Researcher: This site mixes hydrophobic and aromatic side chains with charged ones across strands and a short loop, so an antibody must bury greasy surface without stranding a charge. The target is a DUF2591 domain-containing protein from Paraburkholderia, possibly just one domain of it.

Target sequence: MNVVELTGADLDYWVARAEGYDAEVIAMHGWRYCRIDVPYHGYQVYEPTQNEMLAARIMQKHFYTVGPAPLEDQNEHGGALRVWMAEAQMNPGFHGLCKADSPWVAICRLRVAEAFWGR

Starting Fv: VH: QVQLQQSGPELVKPGASVKISCKASGYTFTNYPISWVKQRPGEGPEWIGRIRPSNGDTSSTGKFKDKATLTADKSSNTAYIHLSSLTSEDSAVYFCARLDPLTFEDYWGQGTTLTVSS VL: DIQMTQSPASLSASVGEAVTITCRLSENVGIEFAWYQQKQGKSPQLLVYRASNLAEGVPSRFSGSGSGTQFSLKINSLQPEDFGTYYCQHSDDKTVTFGGGTKLEIK

Co-folded model of the target and the binder:
């Protein structure tokens, strides 16, 4: 699994797996999405890559640092400020960093990298 | 209870534009895409496209990309289809639908009849 | 573009008979395939999803089968409430396509 290539519903799925949910990707009606089966509450759409509240809860639960990437990373995109960075510095045994054009995607990639580190 | 309530019938002249509404209730509007479907008399349904109310993202067939514009208003839980440069070929019933990816149950609006007449 | 050919276009059958409706596709579409029933003046209603799963509330006399390029809907022991028009539907993460329909009339 190459975390830097994960996007959309596939990334949502692996975040769901990282968080311990029973998850499935569904492709239907012009859409591709991840759903989770929550005991006693049923199926729910799970999209932390696009749901800022879910992404923020992941960041808080796992104590990630999230912010704009350094200027040198922004210069690779013509100087536009578009690159975000997430870091896991408080977890013993894992020191990882992920970048994306969205803070929510950066958080999600980091969560998957942390959960499945060494695989 | 999930309901999709569409605006009433429309009678318009060729070349005009029309906007059809679809008001959602009974669920969290931003959690599900809304699809739009065209059906001319005696013909099968034809999918126009869908919109995600959460971020305004749309997908549609190429046939409708210059004909239909899909929007959503999160504050009123209402999705819209805007049809432009109308011709008699646009006369049809237009449905909105929320396809339920969790239970595989569809919820359809009652349909809006559009008549384009000179 | 994926072409769908639904057959027959119309069908007349008696209560208690079995009928089969078929859709053929120009390309392999996997299993994201559905069947809809539409009564005159009403919106379409889902009968079968993912080729073979019955939607909630659909009687067991309906069954779907197939994969890839050919799919079928079978109705065993037709009932008076089964008349109407039936549509196959393929969908993926980008598009939704409906078949041309089969009008089922019950004698």
């Amino acid at each position: 699994m190459n975390v830097v290539e994960l996007t959309g519903a596939d990334l949502d799925y692996w975040v769901a797996r990282a968080e311990g949910y029973d998850a499935e990707v569904i492709a239907m009606h012009g859409w591709r999405y991840c759903r989770i089966d929550v005991p006693y509450h049923g199926y729910q759409v799970y999209e932390p890559t696009q749901n800022e509240m879910l992404a923020a809860r992941i960041m808080q639960k796992h104590f990630y640092t999230v912010g704009p990437a350094p200027l040198e990373d922004q210069n690779e995109h013509g100087g536009a400020l578009r690159v975000w960075m997430a870091e896991a510095q408080m977890n013993p045994g894992f020191h990882g960093l992920c970048k994306a054009d969205s803070p929510w995607v950066a958080i999600c990639r980091l969560r998957v990298a942390e959960a499945f580190w060494g695989r | 209870q999930v309901q999709l309530q569409q605006s009433g019938p429309e009678l318009v002249k060729p070349g005009a534009s029309v906007k059809i509404s679809c008001k959602a209730s009974g669920y969290t509007f931003t959690n599900y895409p809304i699809s739009w479907v065209k059906q001319r008399p005696g013909e099968g349904p034809e999918w126009i496209g869908r919109i995600r109310p959460s971020n305004g993202d749309t997908s549609s067939t190429g046939k409708f990309k210059d004909k239909a514009t899909l929007t959503a208003d999160k504050s009123s839980n209402t999705a819209y289809i805007h049809l432009s440069s109308l011709t008699s070929e646009d006369s049809a019933v237009y449905f909105c639908a929320r396809l339920d990816p969790l239970t595989f149950e569809d919820y359809w609006g009652q349909g809006t009849t559009l008549t384009v007449s000179s | 573009d994926i072409q769908m050919t639904q057959s027959p276009a119309s069908l007349s059958a008696s209560v208690g008979e079995a009928v089969t409706i078929t859709c053929r596709l120009s390309e392999n579409v996997g299993i994201e395939f559905a069947w809809y029933q539409q009564k005159q003046g009403k919106s379409p209603q889902l009968l079968v999803y993912r080729a073979s799963n019955l939607a909630e509330g659909v009687p067991s006399r309906f069954s779907g089968s197939g994969s890839g390029t050919q799919f079928s809907l079978k109705i065993n022991s037709l009932q008076p409430e089964d008349f109407g028009t039936y549509y196959c539907q393929h969908s993926d993460d980008k598009t939704v396509t409906f078949g041309g329909g089969t009008k089922l009339e019950i004698k």

Modeller: All structures and binding outcomes here are predicted from models, not measured. H: and L: mark the heavy and light chains, each numbered sequentially rather than by an antibody scheme; unprefixed residues are the target's. Each mutant is compared with the template, the best design so far.

Researcher: True or false: H:R52W would outperform the starting template.

Modeller: False, it is predicted to underperform. H:Arg52 in CDR-H2 lies against Trp31, forms a salt bridge with Glu47 and hydrogen-bonds to Gln50. Tryptophan lacks the charge, which may matter in this template, but the mutant's placement is too uncertain to tell.

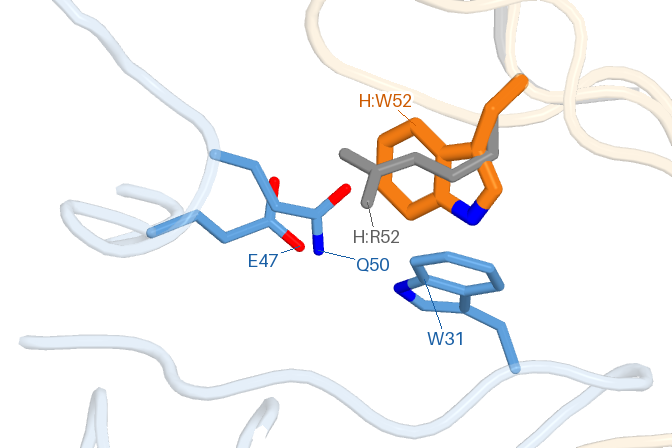
H:R52W laid onto the template's pose near Trp31, Glu47 and Gln50, with the old side chain gray, the new one orange and target residues blue. Only one of the repeated predictions is pictured each time, with dashes for its possible hydrogen bonds; the discussion ignores those that don't recur across predictions.

Researcher: Is L:G30D with L:D93V worth synthesizing for tighter binding?

Modeller: No, it is expected to bind worse. L:Gly30 in CDR-L1 has no steady contact, while L:Asp93 in CDR-L3 rests against Arg32. Removing an acid beside arginine could hurt, but no reliable structure emerges to separate the mutations.

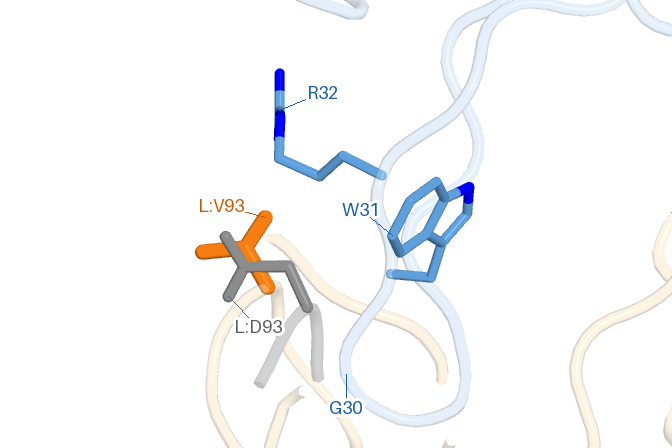
L:D93V beside Gly30, Trp31 and Arg32.

Researcher: True or false: H:L102T with H:F104L would cost some binding.

Modeller: False; the predicted gain is large, and this becomes the template. In CDR-H3, H:Thr102 keeps leucine's contact with Tyr43, gives up Gln44 and adds a backbone hydrogen bond to Arg35. H:Leu104 retains phenylalanine's contacts with Ile26 and Arg35 but leaves Met28, which L:Leu46 now meets. L:Glu32 gains a salt bridge to Arg32, although CDR-L3 loses hydrogen bonds to the His29 and Gly30 backbone. The smaller pair may let the antibody settle differently.

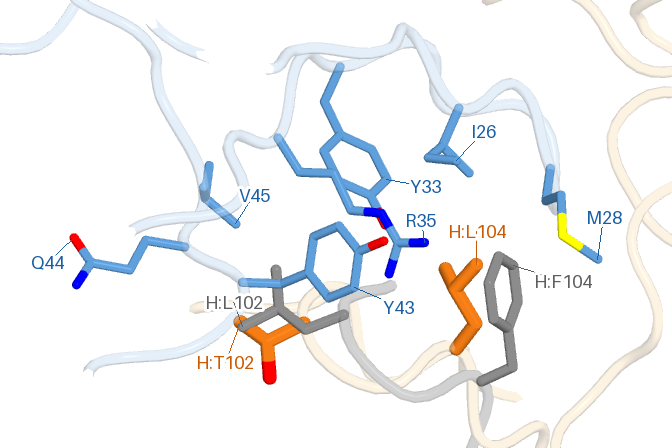
H:L102T and H:F104L among Ile26, Met28, Arg35, Tyr43 and Gln44.

Researcher: Does L:Y49F with L:T95W hold the target more tightly?

Modeller: Seemingly not; its modelled grip loosens greatly. Framework L:Tyr49 leans on Ile26, and L:Thr95 in CDR-L3 only grazes Gly30. The lost hydroxyl or the added bulk could be responsible; the mutant cannot be placed reliably.

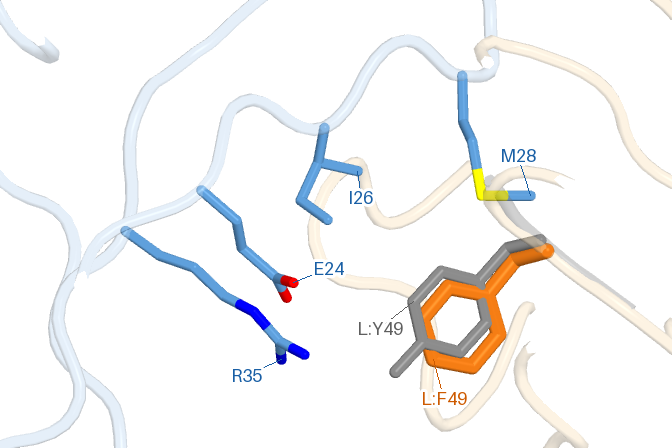
L:Y49F laid onto the template's pose near Glu24, Ile26, Met28 and Arg35.

Researcher: True or false: H:L99F would beat the template.

Modeller: True, it is predicted to, and it is carried forward. H:Leu99 in CDR-H3 touches only Met28, whereas phenylalanine reaches Ile26, Met28 and Tyr33. The broader ring probably fills this hydrophobic patch better, outweighing lost backbone hydrogen bonds from H:Pro101 to Tyr33 and H:Thr102 to Arg35.

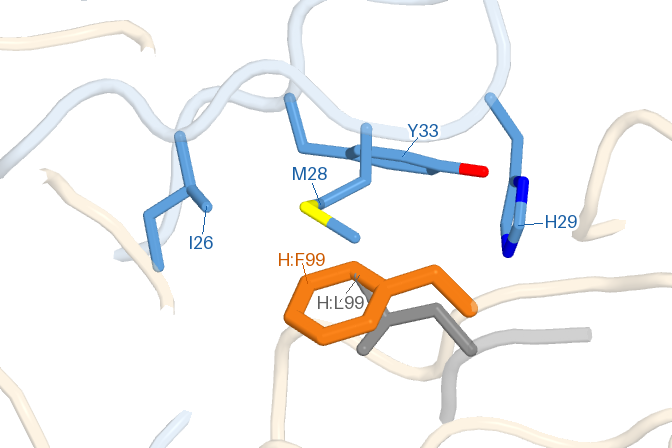
H:L99F with Ile26, Met28, His29 and Tyr33.

Researcher: Would H:L104F with L:D92K be worth making?

Modeller: No, predicted binding is far worse. H:Leu104 sits against Arg35, and L:Asp92 in CDR-L3 pairs backbone to backbone with Trp31. The ring might crowd its site, or lysine might repel nearby Arg32, but there is no dependable structure to check.

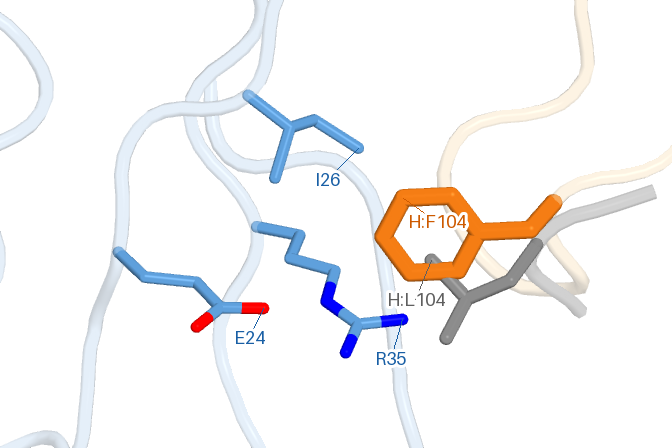
H:L104F near Glu24, Ile26 and Arg35.

Researcher: True or false: H:P101V with L:R50W would sacrifice some binding.

Modeller: True, binding is predicted to fall. H:Val101 preserves proline's contacts with Tyr33 and Val45 and its backbone bond to Arg35. L:Trp50 in CDR-L2, like arginine, touches Ile26 and bonds to the Val25 backbone, and it also meets Glu24. These contacts do not explain the drop; proline's rigidity or arginine's charge near Glu24 may be missed.

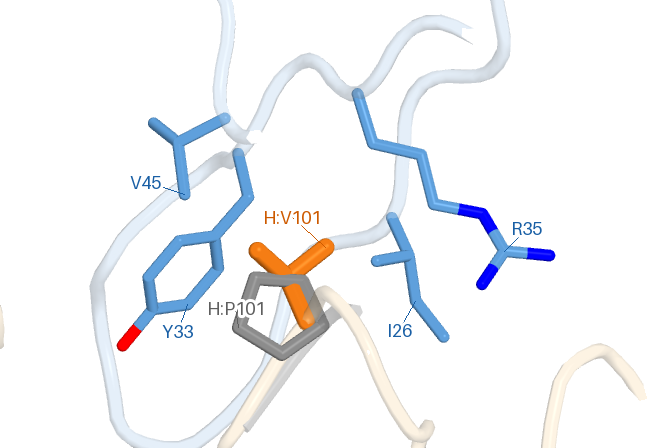
H:P101V among Ile26, Tyr33, Arg35 and Val45.

Researcher: Does restoring the original residues with H:T102L and H:L104F tighten the hold?

Modeller: Seemingly not; it loosens in the model. H:Leu102 adds Val45 to its Tyr43 and Gln44 contacts, and H:Phe104 adds Ile26. However, H:Pro101 leaves Val45, and both L:Glu32 and L:Asp93 lose salt bridges to Arg32. Extra local packing apparently comes at the expense of charge pairing elsewhere.

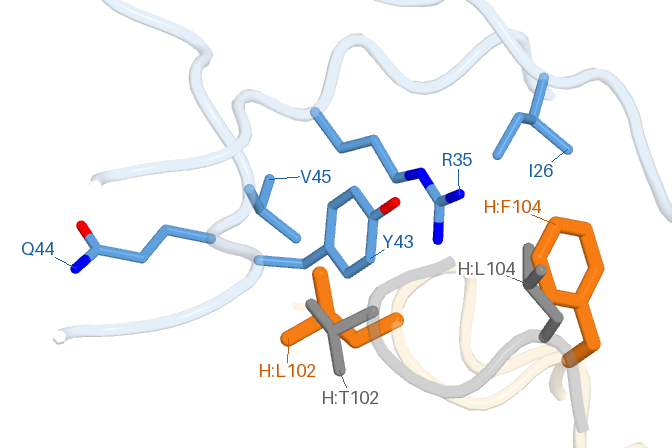
H:T102L and H:L104F with Ile26, Arg35, Tyr43, Gln44 and Val45.

Researcher: True or false: L:D93L would outdo the template.

Modeller: False, it is predicted to fall far short. Leucine still touches Arg32 but cannot form aspartate's salt bridge. The L:Glu32 bridge to Arg32 and the L:Asp92 backbone bond to Trp31 also disappear, suggesting that aspartate helps organize this whole corner.

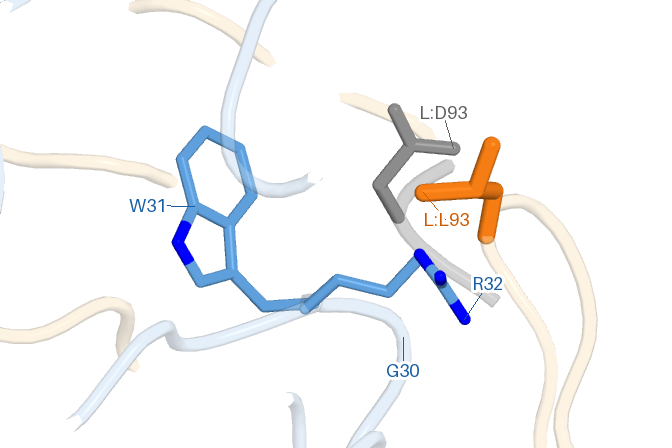
L:D93L alongside Gly30, Trp31 and Arg32.

Researcher: Is H:P101Y with H:T102Q worth synthesizing?

Modeller: No, it is expected to bind much worse. H:Tyr101 trades Val45 for Ile26 and hydrogen-bonds to the Met28 and Trp31 backbone. H:Gln102 gains a backbone bond to Arg35 but abandons Tyr43 and Gln44, while H:Phe99 loses Tyr33. New hydrogen bonds seem poor compensation for that lost packing.

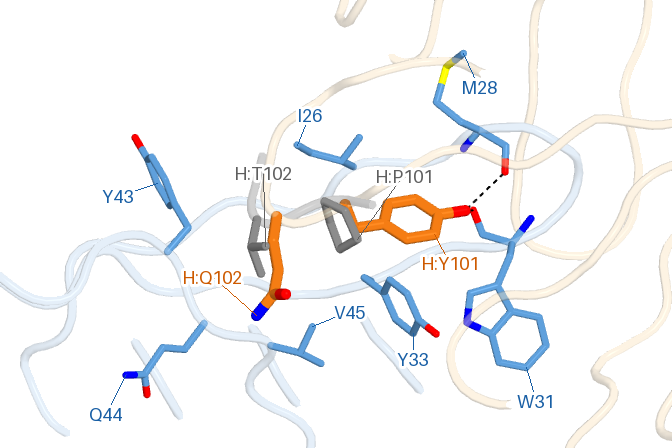
H:P101Y and H:T102Q amid Ile26, Met28, Trp31, Tyr33, Tyr43 and Val45.

Researcher: True or false: L:D93T would cost the antibody some binding.

Modeller: True, the prediction is a loss. Threonine stays against Arg32 without the salt bridge, and a new contact between L:Tyr36 and Met28 does not make up for it. A small polar group appears to be no substitute for aspartate.

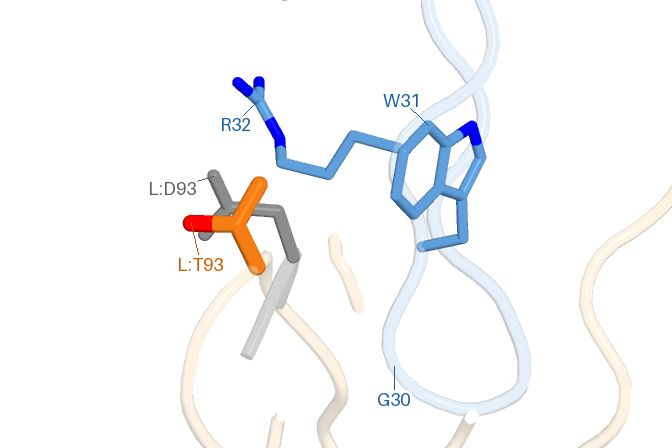
L:D93T next to Gly30, Trp31 and Arg32.

Researcher: Does H:R52W with H:D106E grip more tightly?

Modeller: Seemingly yes, by prediction, and both join the template. H:Trp52 keeps the Trp31 contact while giving up the Glu47 salt bridge. H:Glu106 in CDR-H3 touches and hydrogen-bonds to His29, as aspartate does. H:Ser35 gains a hydrogen bond to His29, and framework H:Trp47 meets His29 and Gly30, so the target loop may seat better. H:R52W alone fares worse in the starting design, but the template has also changed, so neither mutation can take sole credit.

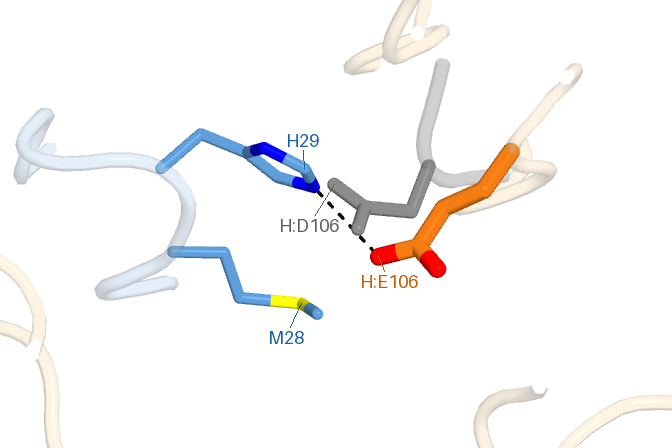
H:D106E by Met28 and His29.

Researcher: True or false: H:S35G with L:D93N would improve on the template.

Modeller: False, its predicted binding is far weaker. Glycine removes the CDR-H1 hydroxyl that bonds to His29, and asparagine removes the charge beside Arg32. Either could matter, and the mutant's position remains unresolved.

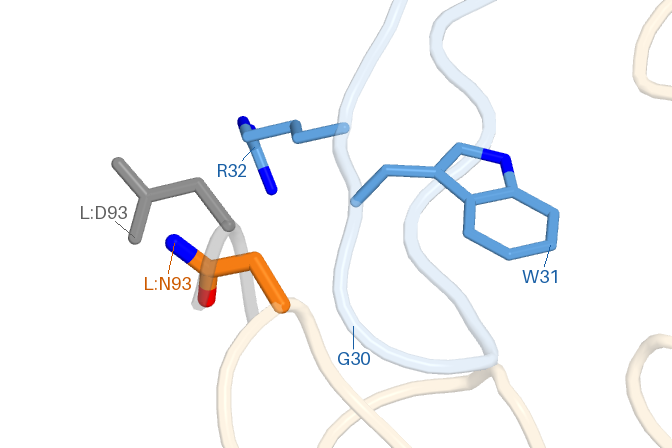
L:D93N near Gly30, Trp31 and Arg32.

Researcher: Should I make H:L104F with L:D93E for tighter binding?

Modeller: No, the model has it binding far worse. H:Phe104 touches Ile26 and Arg35 as leucine does, but L:Tyr49 loses both, including a hydrogen bond to Arg35. L:Glu93 keeps the charge yet only brushes Gly30, Trp31 and Arg32. Either larger side chain may disturb the fit.

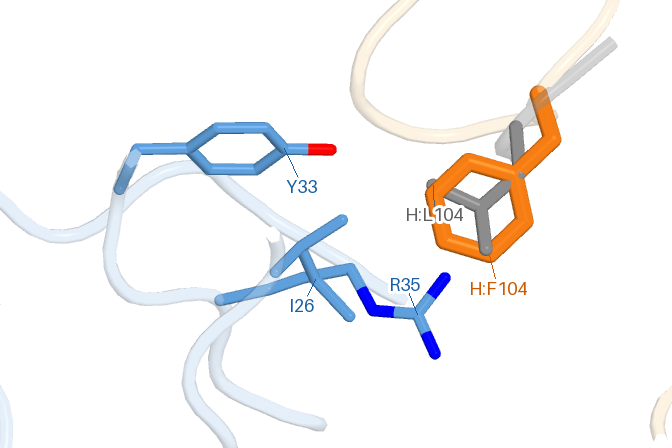
H:L104F with Ile26, Tyr33 and Arg35.

Researcher: True or false: H:L104W would give up some binding.

Modeller: True, and the predicted loss is large. Tryptophan keeps Ile26 but swaps Arg35 for Met28, while the backbone bonds from H:Pro101 to Tyr33 and H:Thr102 to Arg35 vanish. Its bulk probably shifts CDR-H3 on the strand, consistent with the phenylalanine mutants.

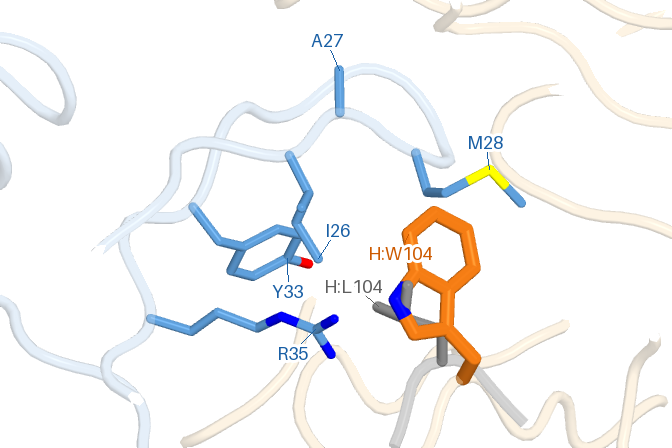
H:L104W among Ile26, Met28, Tyr33 and Arg35.

Researcher: Does L:D92Q hold on more tightly?

Modeller: Seemingly not; its computed grip stays similar, so the template stands. Glutamine only skims Gly30 and Trp31, losing aspartate's backbone bond to Trp31. The L:Tyr49 contact with Ile26 and the L:Asp93 contact with Arg32 also go. The contacts do not explain why this costs nothing apparent.

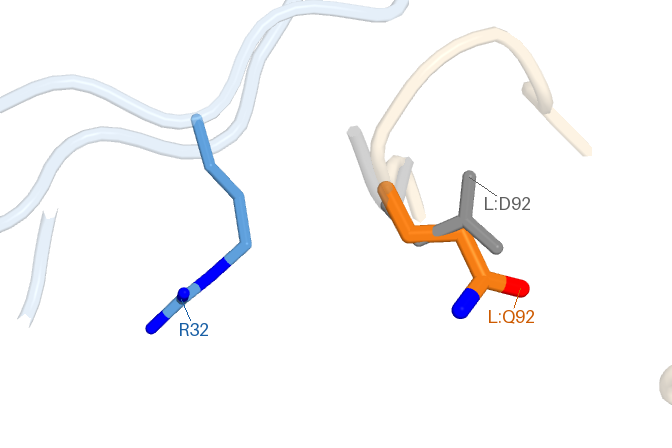
L:D92Q near Arg32.

Researcher: Which design comes out best, then?

Modeller: The one carrying H:R52W, H:L99F, H:L102T, H:F104L and H:D106E, with the light chain unchanged. It is predicted to bind far better than the starting Fv, with a confidently modelled interface.

Final Fv: VH: QVQLQQSGPELVKPGASVKISCKASGYTFTNYPISWVKQRPGEGPEWIGRIWPSNGDTSSTGKFKDKATLTADKSSNTAYIHLSSLTSEDSAVYFCARFDPTTLEEYWGQGTTLTVSS VL: DIQMTQSPASLSASVGEAVTITCRLSENVGIEFAWYQQKQGKSPQLLVYRASNLAEGVPSRFSGSGSGTQFSLKINSLQPEDFGTYYCQHSDDKTVTFGGGTKLEIK

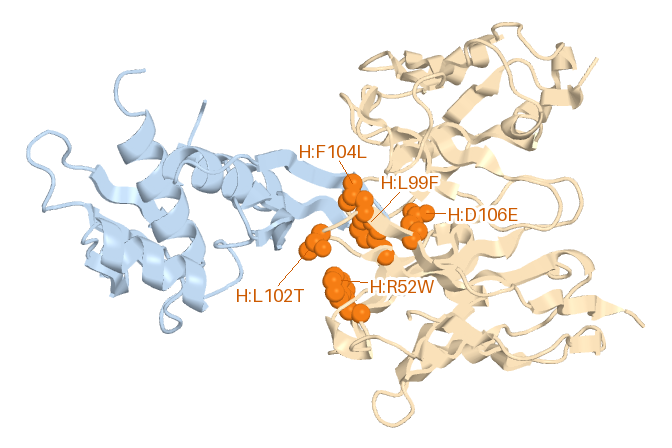
The final complex, with the target pale blue, the binder pale orange and side chains that differ from the start as orange spheres.

Researcher: What does this target want from a binder?

Modeller: The predictions favor a CDR-H3 of carefully graded sizes: aromatic H:Phe99 against Met28, His29, Trp31 and Tyr33, compact H:Pro101 and H:Thr102 along Tyr33, Arg35 and Tyr43 to Val45, and aliphatic H:Leu104 between Ile26 and Arg35. They also favor hydrogen-bonding partners for His29, supplied by H:Ser35 and H:Glu106, and in that setting H:Trp52 on Trp31. On the light chain, they support keeping acidic L:Glu32 and L:Asp93 beside Arg32, L:Arg50 opposite Glu24, and L:Tyr49 on Ile26 and Arg35, though only L:Asp93 among these is changed alone. L:Asp92 tolerates glutamine. They argue against an aromatic residue at H:104, bulkier replacements for the H:Pro101 and H:Thr102 pair, and replacing L:Asp93, especially with leucine.